# Reshaping a nanobody against immunity protein Imm1

The surface this nanobody covered on Imm1, an immunity protein from Bacteroidota, was a stretch of beta strands bordered by loops and a bit of helix. Aromatic side chains lay exposed there among many aspartates and glutamates.

The target sequence: MIGAQFLIEDFKSDSNINDYKPYFLDYEANINEYSNSGYFEYKNEEGGDITLFFVAVNGKFSLRYDDNIPNSSSEPSYYSIGNPDSINQIIDAGDENMIPLGSLLDADTAWLVINEFFEHPKQKSTSIKWVNAEQLDWDGVE

The starting nanobody: QVQLVESGGGLVQAEGSLRLSCLVSGDKFSFYTKGWYRQAPGKQREFVARILWNGYTTYADSVRGRFTISKDNSKKTLYLQMGSLQPEDTAVYYCRLSNGRSYWGQGTQVTVSS

Backbone model:
């Protein structure tokens, strides 16, 4: 069961992936003037959660995979890699939501990763490359 | 729903110190960008300090070296340690959370007397 906080909508604990498809695959027709972000969440019965955050920029999408399973000694966060040449260029994606420019994926690729999250959230997607957020250069942020 | 409550404001003499707190209710505290803003009478609200979800901090030039932003994820609390306070720091201080949606507290008054 995947929860979702989608754009300006209230959190839904039992979300339907089909409700979100138009935003990712037909972005121009579904732009929201008040928000460009949200997250999908898997909570397991033993505690902890796994969260996939998204941020939209001009029809491309940055994804961040956060793994907070309680038996972990760390709380790793991973950004998608779309363009490795700009992965250390941190930008403001709106309202001080800072992301790596190189984390932006094409819509079809982002949607594939989101589908994989809904089907097997405990496995970070192998359809793209990821970078540990701690390895990025945040010094250039404002 | 996310709710923010500031505390720790008050009256303090110049060169004094205060510690502001912002208690957050709701999920995902650790993942938000967190910040402090302030508004003096008759002025626009201005940025003071920000801490990203990963701990990286940014300060306005006017407070750099005097103020320190920090967080405690387990207590869902954001802090602003203010030192070497001057009358120009007098304002209502607001905490903010953001993940592309902004949430604001009601503010806490800080008054610095000369």
């Amino acid at each position: 069961m995947i929860g979702a906080q989608f754009l300006i909508e209230d959190f839904k604990s039992d979300s339907n992936i089909n409700d979100y498809k138009p935003y990712f695959l037909d972005y121009e027709a579904n732009i929201n003037e008040y928000s460009n972000s949200g997250y999908f969440e898997y909570k397991n019965e033993e505690g902890g959660d796994i969260t996939l955050f998204f941020v939209a920029v001009n029809g491309k999408f940055s994804l961040r995979y956060d793994d907070n399973i309680p038996n972990s000694s760390s709380e790793p966060s991973y950004y998608s890699i779309g363009n490795p040449d700009s992965i250390n260029q941190i930008i403001d994606a709106g309202d001080e939501n800072m992301i790596p420019l190189g984390s932006l994926l094409d819509a079809d690729t982002a949607w594939l990763v989101i589908n994989e999250f809904f089907e097997h959230p405990k496995q970070k997607s192998t359809s793209i490359k990821w970078v540990n957020a701690e390895q990025l250069d945040w010094d250039g942020v404002e | 729903q996310v709710q923010l409550v500031e505390s720790g404001g008050g009256l303090v003499q110049a060169e004094g110190s205060l510690r502001l707190s912002c208690l957050v209710s709701g999920d995902k505290f650790s993942f938000y960008t967190k910040g402090w803003y302030r508004q003096a009478p008759g002025k626009q609200r201005e940025f003071v300090a920000r801490i990203l979800w990963n701990g990286y901090t940014t300060y306005a030039d006017s407070v750099r070296g005097r103020f320190t932003i920090s967080k405690d994820n387990s207590k869902k609390t954001l802090y602003l340690q203010m030192g070497s306070l001057q009358p120009e720091d007098t304002a209502v201080y607001y905490c903010r959370l953001s993940n592309g949606r902004s949430y604001w507290g009601q503010g806490t008054q800080v008054t610095v007397s000369s």

All structures and binding effects here were computed, and it would take experiments to confirm them. Numbering runs sequentially along each chain rather than by an antibody scheme. Each trial mutated the best design so far, the incumbent.

## Trial 1: L52I and R101K

The binder's Leu52, in CDR2, rested on target Met98 and Trp138, while Arg101 in CDR3 grazed the area around target Ile8. Modeling suggested that the binder lost affinity with these mutations. No reliable pose emerged to explain why.

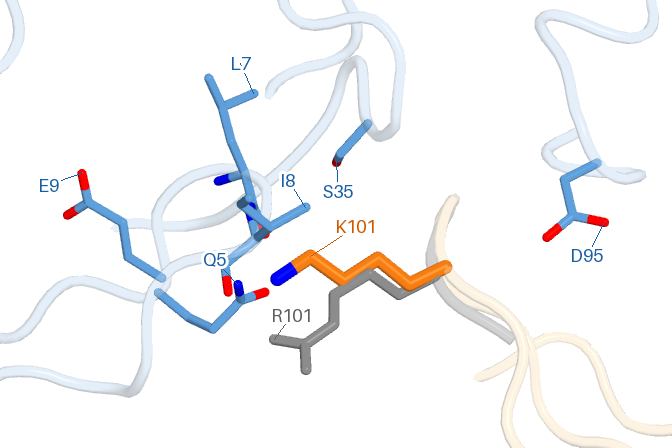
R101K overlaid on the earlier pose near target Ile8, Glu9 and Asp95, with the old side chain gray, the new one orange and target residues blue. In every panel, a dashed line is a polar contact in that particular model; the description keeps to bonds found in a majority of the models.

## Trial 2: R50Y and R96F

The binder's Arg50 (CDR2) formed a salt bridge with target Glu96, and its Arg96 (CDR3) with target Asp95 and Glu96. Aromatic replacements probably impaired binding, according to the prediction. The variant could not be placed confidently, perhaps because the acidic loop had lost its positive partners.

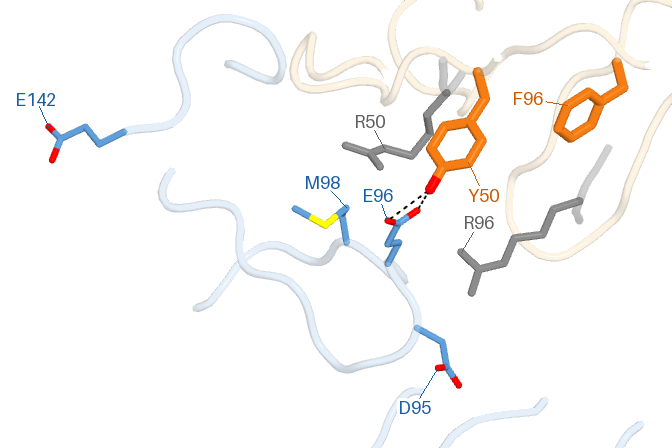
R50Y and R96F beside target Asp95 and Glu96.

## Trial 3: N99A and G100N

In CDR3, the backbone of Asn99 hydrogen-bonded to target Ser37, and Gly100 only brushed the surface. It seemed from the model that this variant bound more strongly, and it became the incumbent.

Ala99 kept the backbone bond. Asn100 hydrogen-bonded to the backbone of target Leu7 and, through its own backbone, to Ser35 and Ser37, while binder Arg101 settled against target Ile8. Better anchoring of CDR3 may explain the pair's gain.

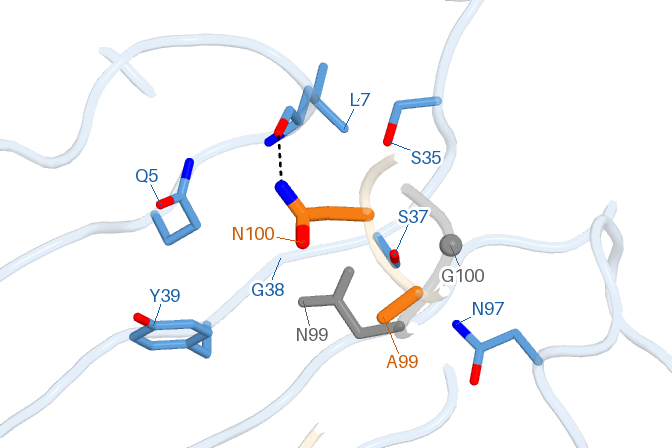
G100N and N99A near target Leu7, Ser35 and Ser37.

## Trial 4: R50Y and N100H

These mutations replaced Arg50, partner of target Glu96, and the new Asn100, which held target Leu7, Ser35 and Ser37. The variant was expected to bind less tightly than the incumbent. Its pose was uncertain, but losing either the charge or the amide could have hurt.

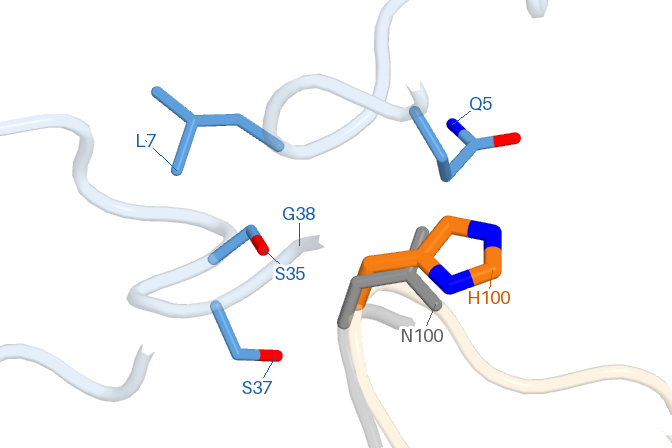
N100H near target Leu7, Ser35 and Ser37.

## Trial 5: F31M and S102N

Phe31 in CDR1 lay against target Tyr39 and Phe53, and Ser102 in CDR3 hydrogen-bonded to target Asp95. Here's what the pair did: it raised predicted affinity, and both mutations were kept.

Flexible Met31 and polar Asn102 retained those same partners. Elsewhere, binder Thr33, Ser98 and Ala99 gained contacts with target Asp95 or Glu96, while bonds to target Leu7, Ser35 and Ser37 were lost. The benefit may have come from settling toward the acidic loop.

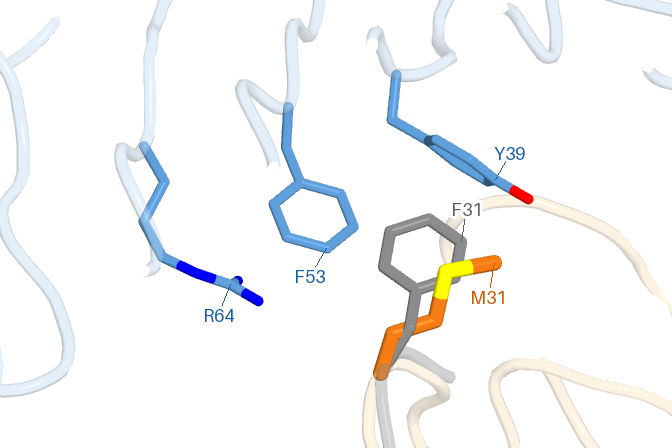
F31M beside target Tyr39, Phe53 and Arg64.

## Trial 6: K34M and Y56H

Lys34 in CDR1 had no lasting target contact. Tyr56 in CDR2 leaned on target Trp138 and Asp139 and hydrogen-bonded to the Trp138 backbone. Modeling suggested a large gain in affinity, making this variant the incumbent.

Met34 made no steady contact either, and the smaller His56 touched only Trp138. However, binder Arg50 now reached target Met98 and the Glu142 backbone, and binder Leu52 reached Val141, although some contacts elsewhere lapsed. CDR2 may have fitted more closely, but an indirect effect of Met34 was also possible.

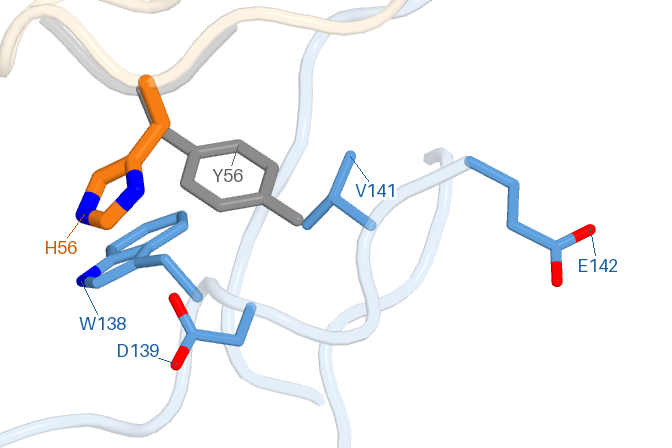
Y56H beside target Trp138, Asp139, Val141 and Glu142.

## Trial 7: Y32F and S98G

Tyr32 in CDR1 touched target Phe53, and Ser98 in CDR3 hydrogen-bonded to the backbone of target Asp95. By the prediction, removing both hydroxyls probably impaired binding severely.

Phe32 kept Phe53 and added target Tyr39, but Gly98 lost its bond and CDR2 lost some packing. Glycine may have loosened CDR3, though the tyrosine hydroxyl could also have mattered.

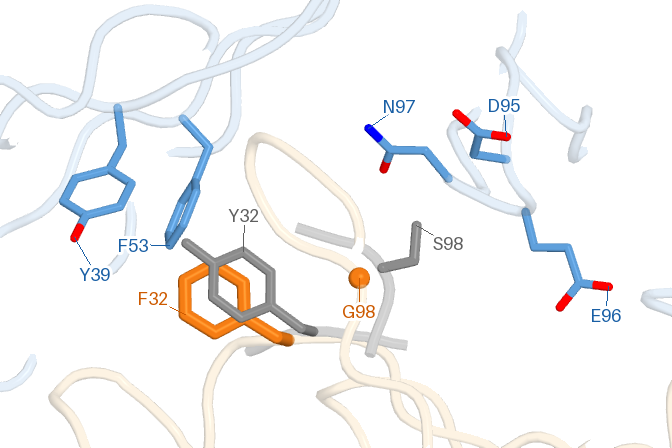
Y32F and S98G with target Tyr39, Phe53 and Asp95.

## Trial 8: Y32G and N100A

In the incumbent, Tyr32 met target Phe53, while Asn100 lay against target Gln5 and again bonded to Leu7 and Ser35. The trimmed variant seemed, in the model, to bind far less strongly.

Gly32 had no stable contact, and Ala100 kept only its backbone bond to Ser35. Stripping side chains from both loops likely cost more than new contacts elsewhere repaid.

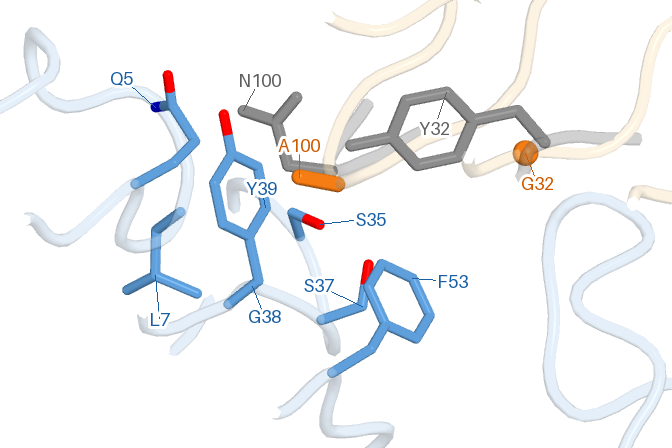
N100A and Y32G with target Gln5, Leu7, Ser35 and Phe53.

## Trial 9: S98D and N100W

Binder Ser98 and Asn100 hydrogen-bonded to the target backbone at Asp95 and Leu7, respectively. This variant was expected to bind far less tightly than the incumbent. It had no dependable pose; aspartate may have been repelled by the acidic loop, or tryptophan may have been too bulky.

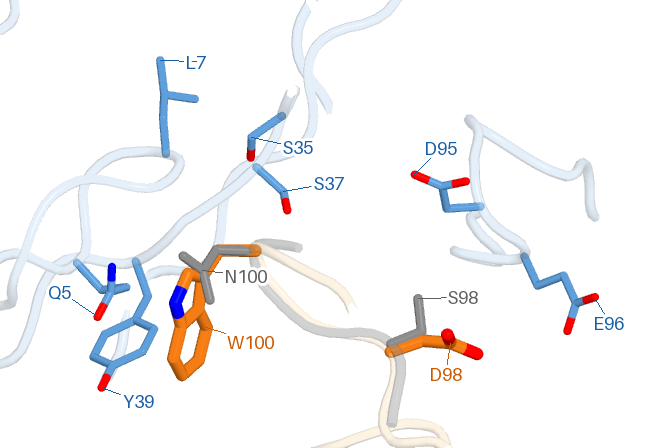
N100W and S98D near target Leu7, Ser35, Asp95 and Glu96.

## Trial 10: R50Y and R101Y

Binder Arg50 engaged target Glu96, Met98 and Glu142, while Arg101 touched target Ile8. Here's what the tyrosines did: they sharply lowered computed affinity.

Tyr101 still touched Ile8, but Tyr50 merely rested against Glu96, without a salt bridge. Every variant carrying R50Y had fared worse, suggesting a need for arginine's charge and reach, although that mutation was never tested alone.

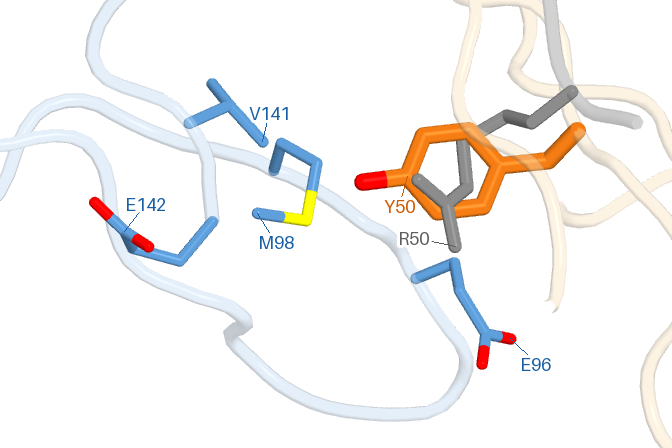
R50Y beside target Glu96, Met98 and Glu142.

## Trial 11: T33N and T58V

Thr33 in CDR1 bonded to the backbone of target Glu96. Thr58 in CDR2 bonded to that of target Val141 and touched Glu142. Modeling suggested a large loss of affinity.

Asn33 preserved its hydrogen bond. Val58, shaped like threonine but lacking the hydroxyl, could only pack against Val141 and Glu142. That missing bond, along with contacts lost by binder Arg50 and Leu52, plausibly weakened CDR2's hold.

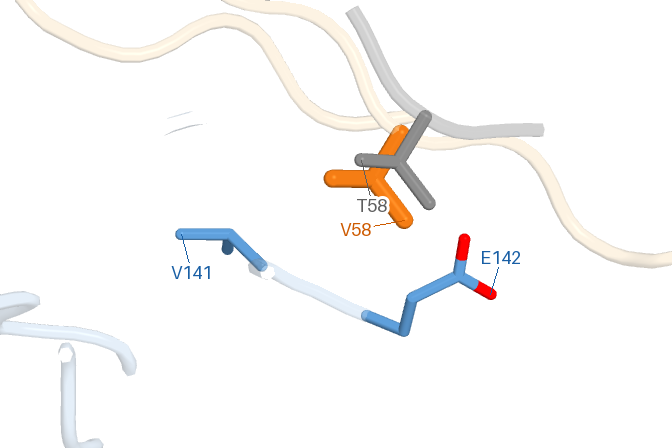
T58V beside target Val141 and Glu142.

## Trial 12: H56Y and T58S

Binder His56 sat against target Trp138, and Thr58 held target Val141 and Glu142. Restoring tyrosine while shortening threonine probably impaired binding greatly, the model indicated.

Tyr56 still met Trp138, but Ser58 made no steady contact despite its hydroxyl. Threonine's methyl group may help orient that hydroxyl, or the larger ring may have displaced the loop.

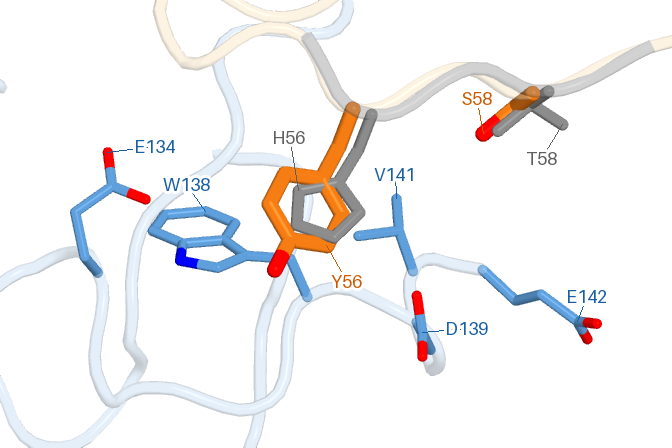
H56Y and T58S near target Trp138, Val141 and Glu142.

## Trial 13: H56L and T58V

The same binder residues, facing target Trp138, Val141 and Glu142, became aliphatic. It seemed from the prediction that this variant bound much less strongly than the incumbent.

Leu56 touched Trp138 and Val141, and Val58 touched Val141 and Glu142, but the hydrogen bonds from binder positions 50 and 58 to the target backbone disappeared. Greasy contact apparently could not replace them.

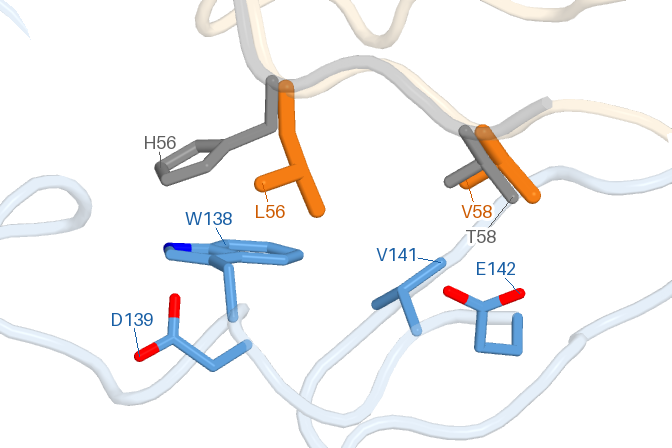
H56L and T58V near target Trp138, Val141 and Glu142.

## Trial 14: D27A and A99S

Asp27 in CDR1 skimmed target Tyr39, and the backbone of binder Ala99 bonded to target Ser37. The variant was predicted to bind far less tightly.

Ala27 had no steady partner, Ser99 scarcely reached Ser37, and binder Lys28 lost its hydrogen bond to target Thr51. These modest changes did not fully explain so large a drop.

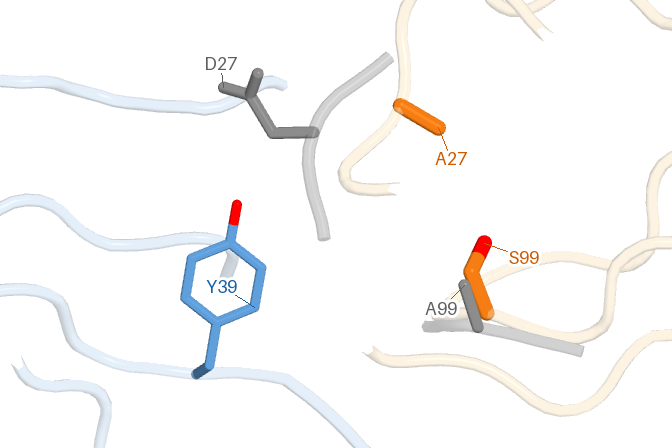
A99S and D27A with target Tyr39.

## Trial 15: R96E and N100Y

Binder Arg96 formed salt bridges with target Asp95 and Glu96, while Asn100 contacted target Gln5, Leu7 and Ser35. Here's what these mutations did: they cut predicted affinity steeply. No trustworthy pose resulted. Charge reversal beside two carboxylates likely caused repulsion, and tyrosine's bulk may have added to the cost.

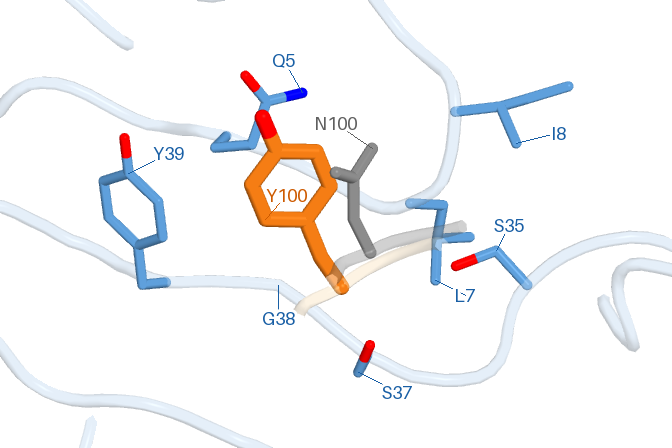
N100Y near target Gln5, Leu7 and Ser35.

## The final design

The best design came from trial 6 and carried F31M, K34M, Y56H, N99A, G100N and S102N. It was predicted to bind far better than the starting nanobody, with a confidently modeled interface.

Its sequence: QVQLVESGGGLVQAEGSLRLSCLVSGDKFSMYTMGWYRQAPGKQREFVARILWNGHTTYADSVRGRFTISKDNSKKTLYLQMGSLQPEDTAVYYCRLSANRNYWGQGTQVTVSS

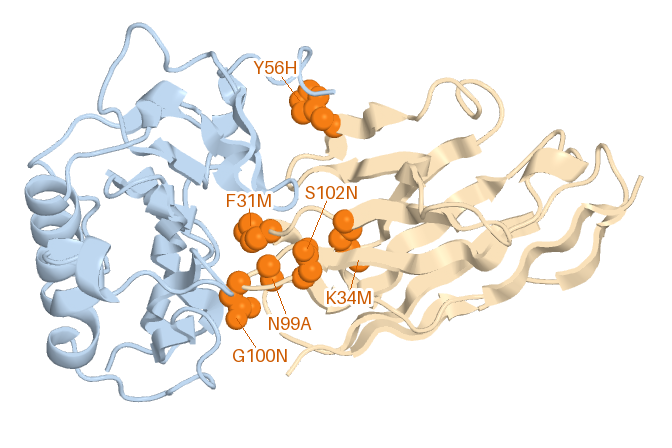
The final complex, with the target pale blue, the binder pale orange and side chains that differ from the start as orange spheres.

## What Imm1 wants from a binder

Because mutations came in pairs, preferences at single positions remained inferences. The predictions favored arginines at binder positions 50 and 96 against target Asp95 and Glu96, supported by hydrogen bonds from binder Thr33, Tyr37, Ser98 and Asn102. Binder Lys28, never varied, paired with target Glu41 and Asp49.

Around target Trp138 and Val141, they favored a CDR2 with hydrophobic Leu52 and Trp53, a compact His56 ring and a hydrogen-bonding Thr58. Binder Met31 and Tyr32 covered target Phe53, while small Ala99 and polar Asn100 secured CDR3 near target Ser37 and Leu7.

The changes to avoid, by these predictions, were removing the arginines facing the acidic loop, adding acids beside it, putting glycine at binder position 32 or 98, placing a ring at 100, and giving up threonine at 58.